# Designing a minibinder for ribosome-binding factor A

The target is ribosome-binding factor A from the Parcubacteria group.

Target sequence: MPSELRREKIENLLREELAKILDRDIEFPGRTIVTVTRVKSSVDGHYANAYVSILGADPAGALAALKKTIYHIQKSVNKKIRIRPVPRIAFKIDAEEFNRERVEKRIAVLKRKGEL

Starting binder: MSELEKFAKKIKKEIKKILGLDASNLRIGEKKKKNGAKRWMLKVKDDDAVYIFIFTTDPEDVEEDLDEFAKIVAKELKKQKKRKKEEEEEEEEQ

Predicted structure:
Amino acid sequence: MPSELRREKIENLLREELAKILDRDIEFPGRTIVTVTRVKSSVDGHYANAYVSILGADPAGALAALKKTIYHIQKSVNKKIRIRPVPRIAFKIDAEEFNRERVEKRIAVLKRKGEL
Amino acid sequence: MSELEKFAKKIKKEIKKILGLDASNLRIGEKKKKNGAKRWMLKVKDDDAVYIFIFTTDPEDVEEDLDEFAKIVAKELKKQKKRKKEEEEEEEEQ
């Protein structure tokens, strides 16, 4: 129980620091909304998934910008975070929101083609 | 009233409605970009959770873009509150 509370505090710290780094270091396309929705750290603290929600005219372009800068983001995390071990960051799209939108668009296309 | 002040008033009302938080739990920042666009950052601190939203407004459409931003923030916070409530109910049933 105390270790889980400590992990939640670390996850919230990473969420805040990652968002600052994204705001400073990444040029997103115009009218892009990026949210770090949650960070989930592994039990051993060596890995952390940072889940992001990306909305806008070019979500793929925003995701590509994240992927191109991942090594610089990790370097900034390593410098700012005093926790040991420093987790290896992986960005994940918040899958429920992204998958729902894709499915709804695909269903709309099928309905327009006569549902056959 | 400035764009920042209008946005702050609206978003504080929405966040208080959703989470019961007051102004001391919010931080709003803006930065002007090279192309004239503005970058906004909204931080919401709730007990054990910190939510950070980043949004860029087009210089021609700042008020419309901020209204959209506020709606998206409210939707996302409602979603996160629902997820947390569902997790708590599942733990109690165990």

Every structure and outcome here is a prediction, and none comes from a binding measurement.

## K31A+F53S

Problem: What happens when binder strands 1 and 3 each get a smaller side chain?

Solution: K31A+F53S is disfavored by the calculation, so the starting binder remains the baseline. K31 forms a salt bridge with target D23, and F53 packs against target T35. Alanine has no charge and serine little nonpolar surface, so either could be responsible, but the mutant cannot be placed reliably enough to tell.

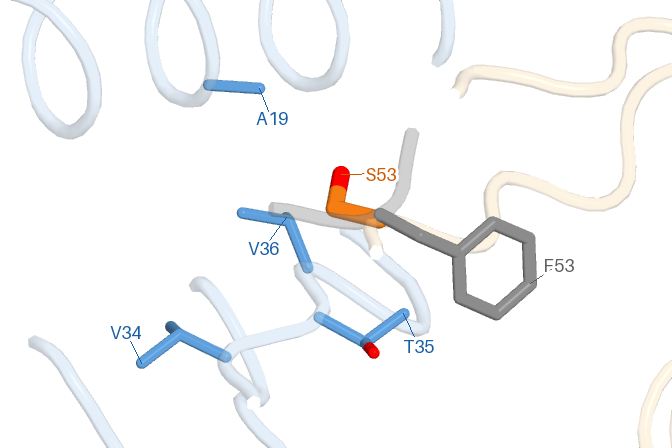
F53S overlaid on the earlier pose near target A19, V34, T35 and V36, with the old side chain gray, the new one orange and target residues blue. The close-ups each come from a single predicted structure, whose polar contacts are dashed; only those that persist from model to model count as bonds in the text.

## F53L

Problem: Can leucine stand in for the ring on binder strand 3?

Solution: F53L is predicted to be neutral, and the baseline keeps F53. Leucine also rests against target T35, suggesting that this contact needs nonpolar bulk more than an aromatic ring.

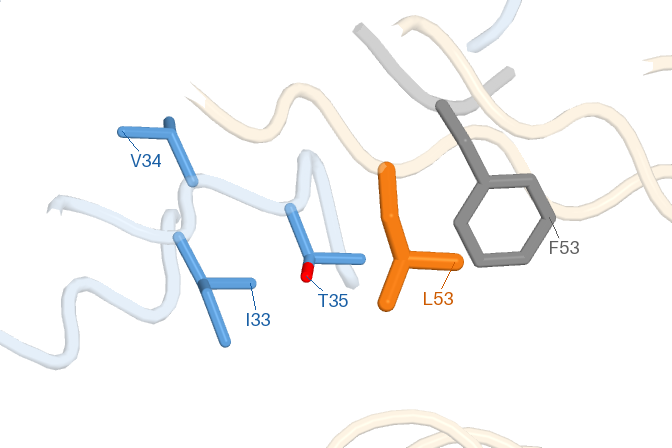
F53L beside target I33, V34 and T35.

## F69Y

Problem: What does an added hydroxyl do on binder helix 2?

Solution: The calculation favors F69Y, which enters the baseline. F69 has no lasting target contact, whereas Y69 packs against target I33. Tyrosine may suit the edge of a nonpolar patch, where its hydroxyl can remain in water.

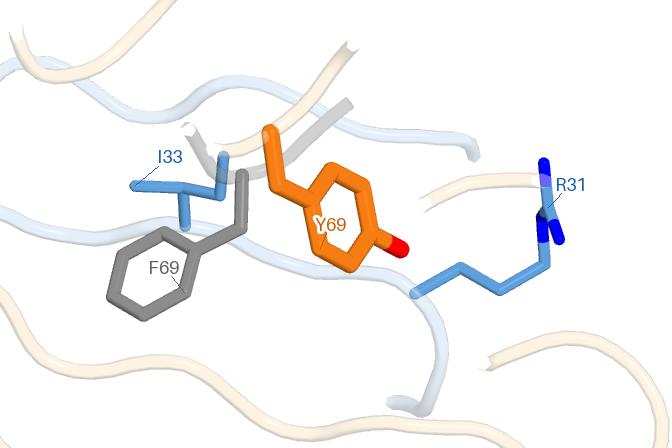
F69Y near target R31 and I33, with the old binder overlaid on the new pose.

## D61E+E88Q

Problem: What comes of lengthening a binder loop acid and neutralizing another on helix 2?

Solution: D61E+E88Q is predicted to be deleterious and is dropped. E61 keeps the salt bridge to target R31 but loses D61's packing there, and binder D65 loses its own bridge to R31. Q88 grazes target E8, where E88 had no steady partner. The looser hold on R31 may matter, though neither mutation is isolated.

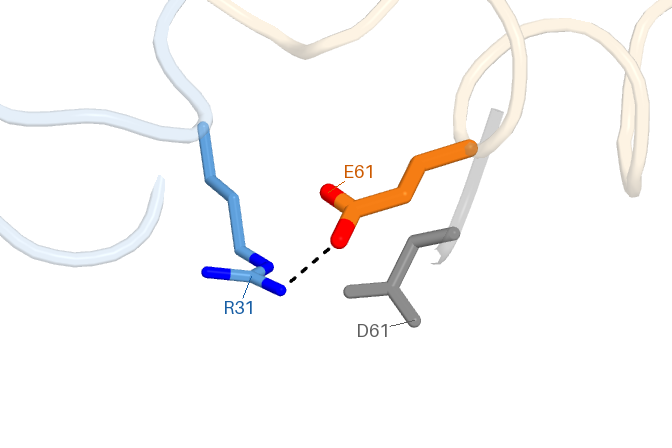
D61E beside target R31.

## I54M

Problem: How does a flexible methionine fare on binder strand 3?

Solution: I54M is disfavored, so isoleucine stays. Both residues pack against target L22 and D23 and share backbone hydrogen bonding with target V34, but methionine trades packing on target F28 for V34. Branched isoleucine probably fits this hollow better and helps keep the strand extended.

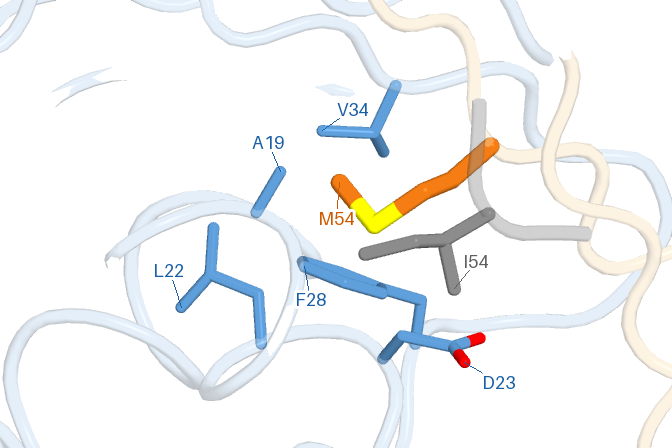
I54M among target A19, L22, D23, F28 and V34.

## T57V+D61E+E91R

Problem: What if the longer loop acid comes with a valine on binder strand 3 and a charge reversal on helix 2?

Solution: This design is strongly favored, and all three mutations join the baseline. E91R removes a negative charge near target E8, although R91 has no steady partner yet. V57 gives up T57's faint contact with target G30 and R31, while E61 again bridges to R31 without packing. Binder I54 gains packing on target V34, and binder R83 a salt bridge to target E96.

Relief of repulsion is a plausible cause, but the credit cannot be divided. D61E has now appeared in designs with opposite outcomes.

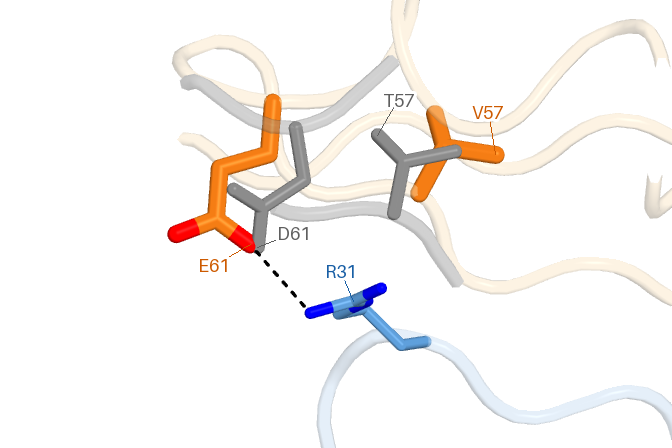
D61E and T57V near target R31.

## V73L

Problem: Is there room for a larger nonpolar residue on binder helix 2?

Solution: V73L is predicted to be strongly deleterious, and valine stays. Leucine reaches target I33, which valine does not steadily touch, and binder K33 and I54 gain packing too. However, binder Q80 loses contact with target T37. These contacts hardly explain so large a penalty; the extra bulk may shift the helix.

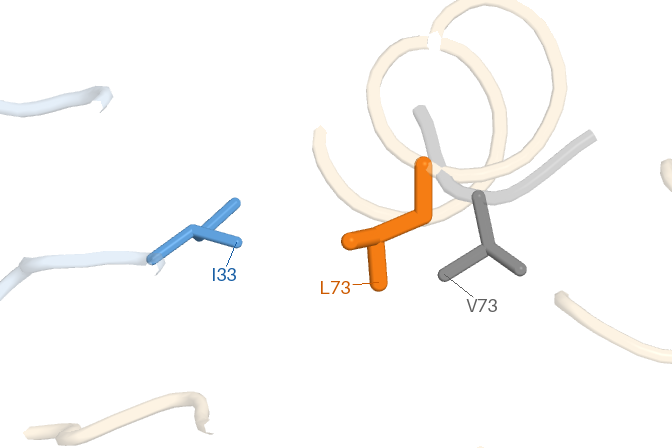
V73L beside target I33.

## E86A

Problem: Does this glutamate on binder helix 2 matter?

Solution: E86A comes out neutral in the prediction and is not adopted. Neither side chain holds a steady target contact. Elsewhere, binder I54 gains packing on target F28, while binder R83 loses its bridge to target E96.

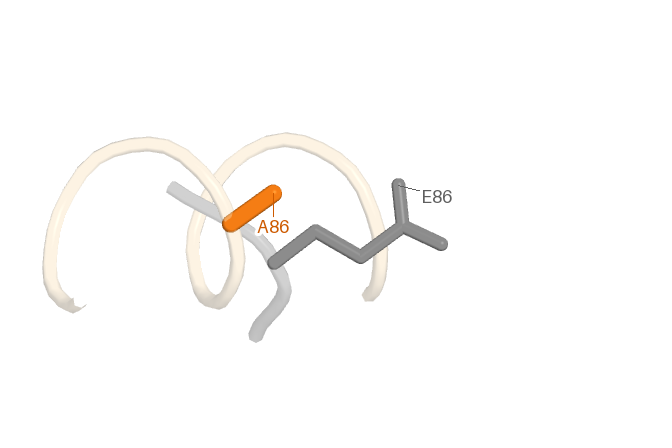
E86A, with no target residue close enough to draw.

## I52Q

Problem: What happens when a nonpolar contact on binder strand 3 turns polar?

Solution: I52Q is predicted to be beneficial and updates the baseline. Isoleucine packs against target E16 and A19. Glutamine keeps the A19 contact and hydrogen-bonds to the E16 backbone, while its own backbone bonds to target T35. Binder E76 also gains packing on T35, and I54 on target F28. An amide seems to suit this partly polar spot, offering a bond that isoleucine's side chain cannot make.

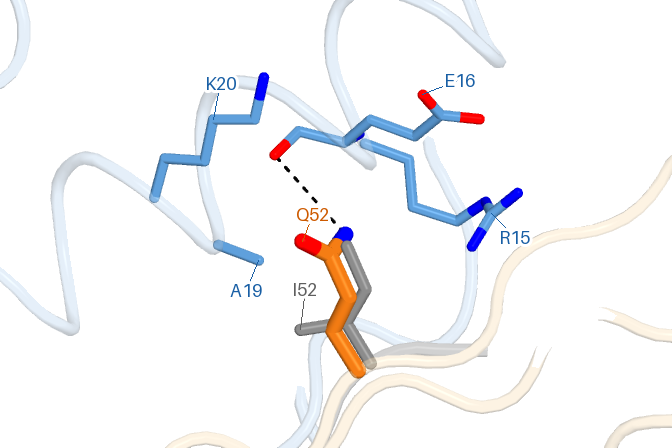
I52Q near target R15, E16, A19 and K20.

## R83V+R91Y

Problem: Can uncharged residues replace two arginines on binder helix 2?

Solution: The calculation strongly disfavors R83V+R91Y, so both arginines stay. R83 bridges to target D94 and E96, despite lying near target R38; valine only brushes R38. Y91 packs against target E4 and E8, replacing an arginine close to positive target K40. The lost salt bridges may outweigh the new packing and reduced repulsion.

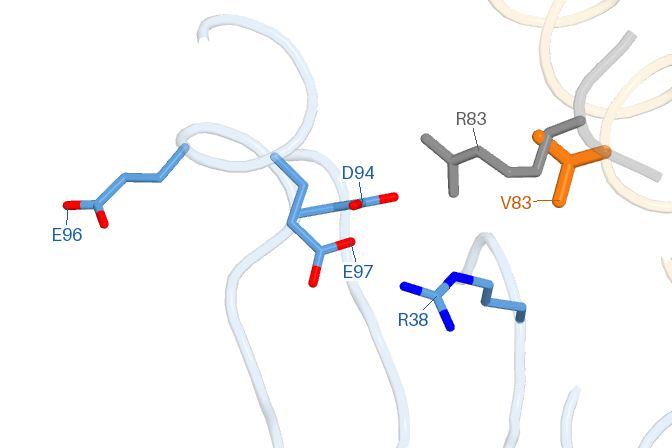
R83V near target R38, D94, E96 and E97.

## V50N+E61Y+E88I

Problem: What follows from a polar residue on binder strand 3 and two fewer acids in the loop and helix 2?

Solution: A strongly deleterious effect is predicted, leaving the baseline unchanged. N50 retains the backbone hydrogen bond to target R15 but loses valine's packing on target E16. Y61 cannot form the salt bridge to target R31, and binder R39 and I54 also lose packing. I88 removes a repulsion with target E8, apparently too little to compensate.

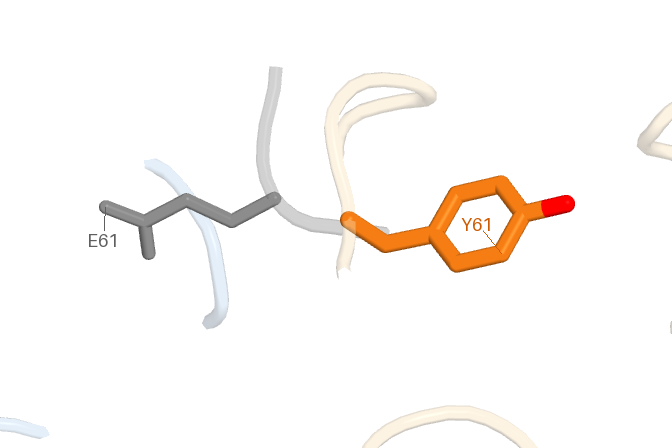
E61Y with the old binder overlaid on the new pose and no target residue close enough to draw.

## K33L+A49M

Problem: How do nonpolar substitutions on binder strands 1 and 3 fare together?

Solution: K33L+A49M is favored, and both are carried forward. L33 gives up lysine's slight contact with target D23 and R24, while M49 just reaches target N12 and R15, which alanine did not. Binder K31 now packs against D23 and hydrogen-bonds to its backbone, so the benefit may be indirect.

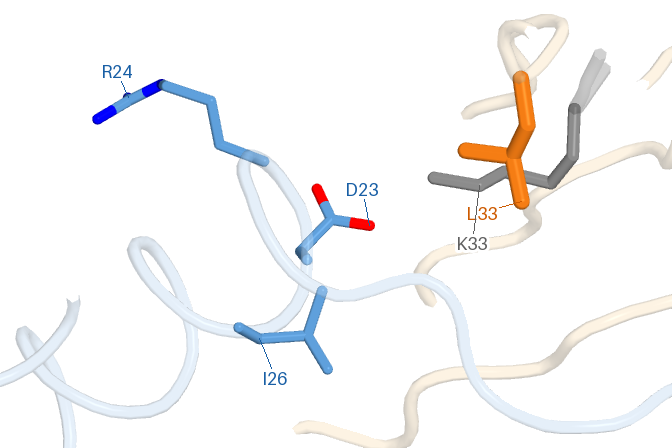
K33L near target D23, R24 and I26.

## D58P+D65K

Problem: What do a proline in the binder loop and a charge reversal on helix 2 do?

Solution: The pair is predicted to be deleterious and is set aside. Position 58 only skims target R31 either way, but K65 loses D65's salt bridge to it, as expected for a positive residue. Binder K31 and R39 also lose packing on target D23, and I54 on target A19. Proline's rigidity could contribute too.

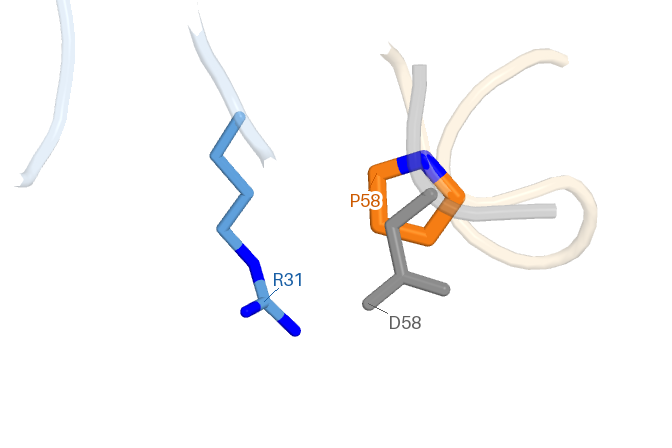
D58P beside target R31.

## K75H+Q80N

Problem: How do two shorter polar side chains behave on binder helix 2?

Solution: K75H+Q80N is disfavored, and neither is kept. Q80 hydrogen-bonds to target T35 and packs against T37; asparagine appears too short, merely grazing T37. H75 brushes target V103, where lysine had no steady contact. Despite gains at binder M49 and R83, binder Q52, T56 and I72 lose contacts.

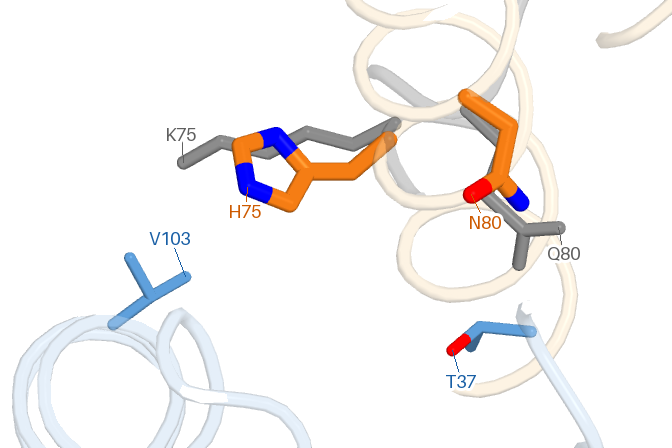
Q80N and K75H near target T37 and V103, with the old binder overlaid on the new pose.

## R39Q

Problem: Can a neutral amide replace the arginine on binder strand 2?

Solution: The calculation disfavors R39Q, so R39 remains. Arginine packs against target D23, forms a salt bridge with it and hydrogen-bonds to the target backbone at D23 and I26. Glutamine manages only hydrogen bonds to D23, and binder K31 loses its bridge there too. Charge and reach both seem important.

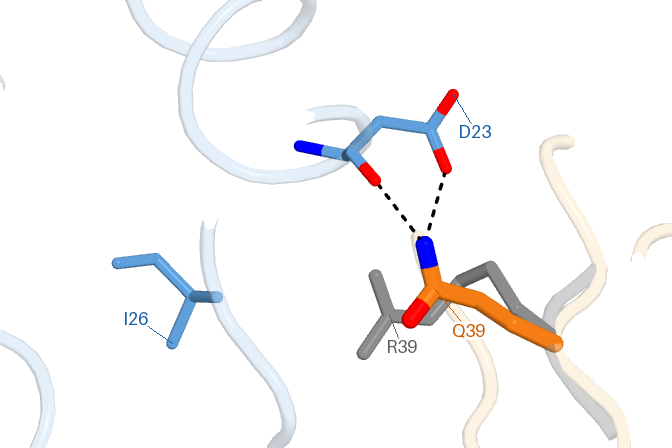
R39Q beside target D23 and I26.

## R83F+E87Q

Problem: What if binder helix 2 swaps two charges for a ring and an amide?

Solution: The predicted effect is neutral, and the baseline stands. F83 loses the salt bridge to target D94 but keeps packing on target F98 and adds R38. Q87 trades E87's bridge to R38 for packing on target E8. Packing may offset the lost charge pairs, with the ring covering surface that valine could not.

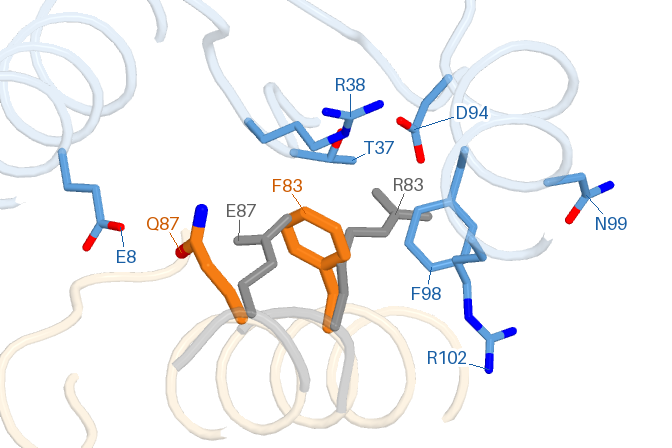
R83F and E87Q among target E8, T37, R38, D94, F98, N99 and R102.

## I28V+L66P

Problem: What happens when residues on binder strand 1 and helix 2 change outside the interface?

Solution: I28V+L66P is strongly disfavored and is discarded. Neither position steadily touches the target before or after, yet binder R39, I54 and T56 lose packing on target D23, A19 and P29, respectively. Proline may distort the helix, though I28V is not tested alone.

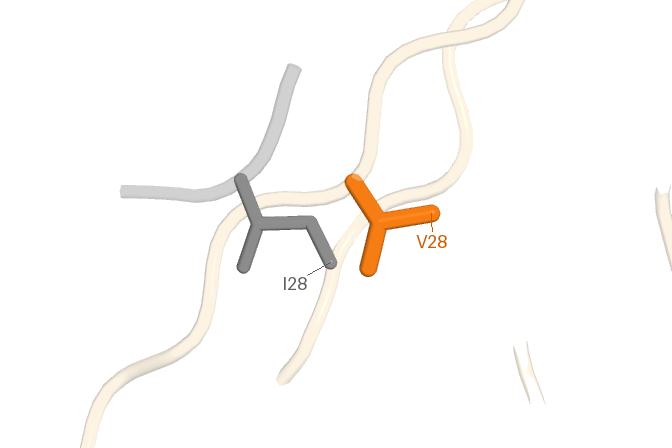
I28V, with no target residue close enough to draw.

## What this target wants

The best design carries K33L+A49M+I52Q+T57V+D61E+F69Y+E91R. It is strongly favored over the start, and its interface is predicted with confidence.

Final binder: MSELEKFAKKIKKEIKKILGLDASNLRIGEKKLKNGAKRWMLKVKDDDMVYQFIFTVDPEEVEEDLDEYAKIVAKELKKQKKRKKEEEEEREEQ

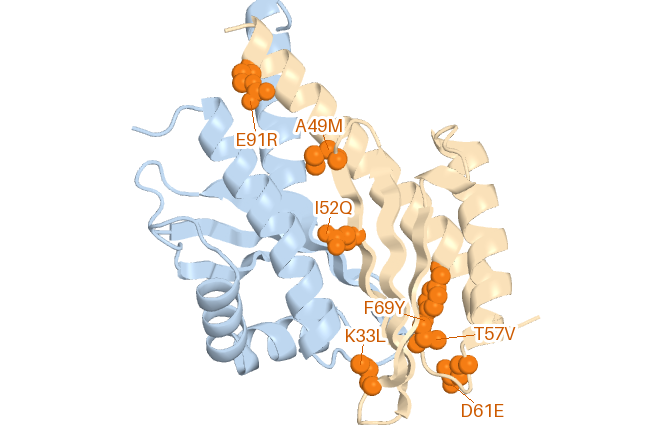
The final complex, with the target pale blue, the binder pale orange and side chains that differ from the start as orange spheres.

The predictions favor a binder strand paired with the target's R31–V34 stretch through the backbones of I54 and T56. That strand does best with glutamine at 52, phenylalanine or leucine at 53, and isoleucine at 54 against target L22, F28 and V34.

Matching charges flank it: positive binder K31 and R39 at target D23, and acidic binder E61 and D65 at target R31. On helix 2, the predictions favor Y69 and a compact V73 against target I33, with Q80 reaching target T35. In the final model, binder R83 and R91 pair with target D94 and E8, although a ring at 83 is tolerated alongside E87Q.

The calculations argue against extra bulk at 73 and methionine at 54. Designs that remove the charges facing target D23 or R31, shorten Q80 or put proline in helix 2 are also disfavored, though most of that evidence comes from combined mutations.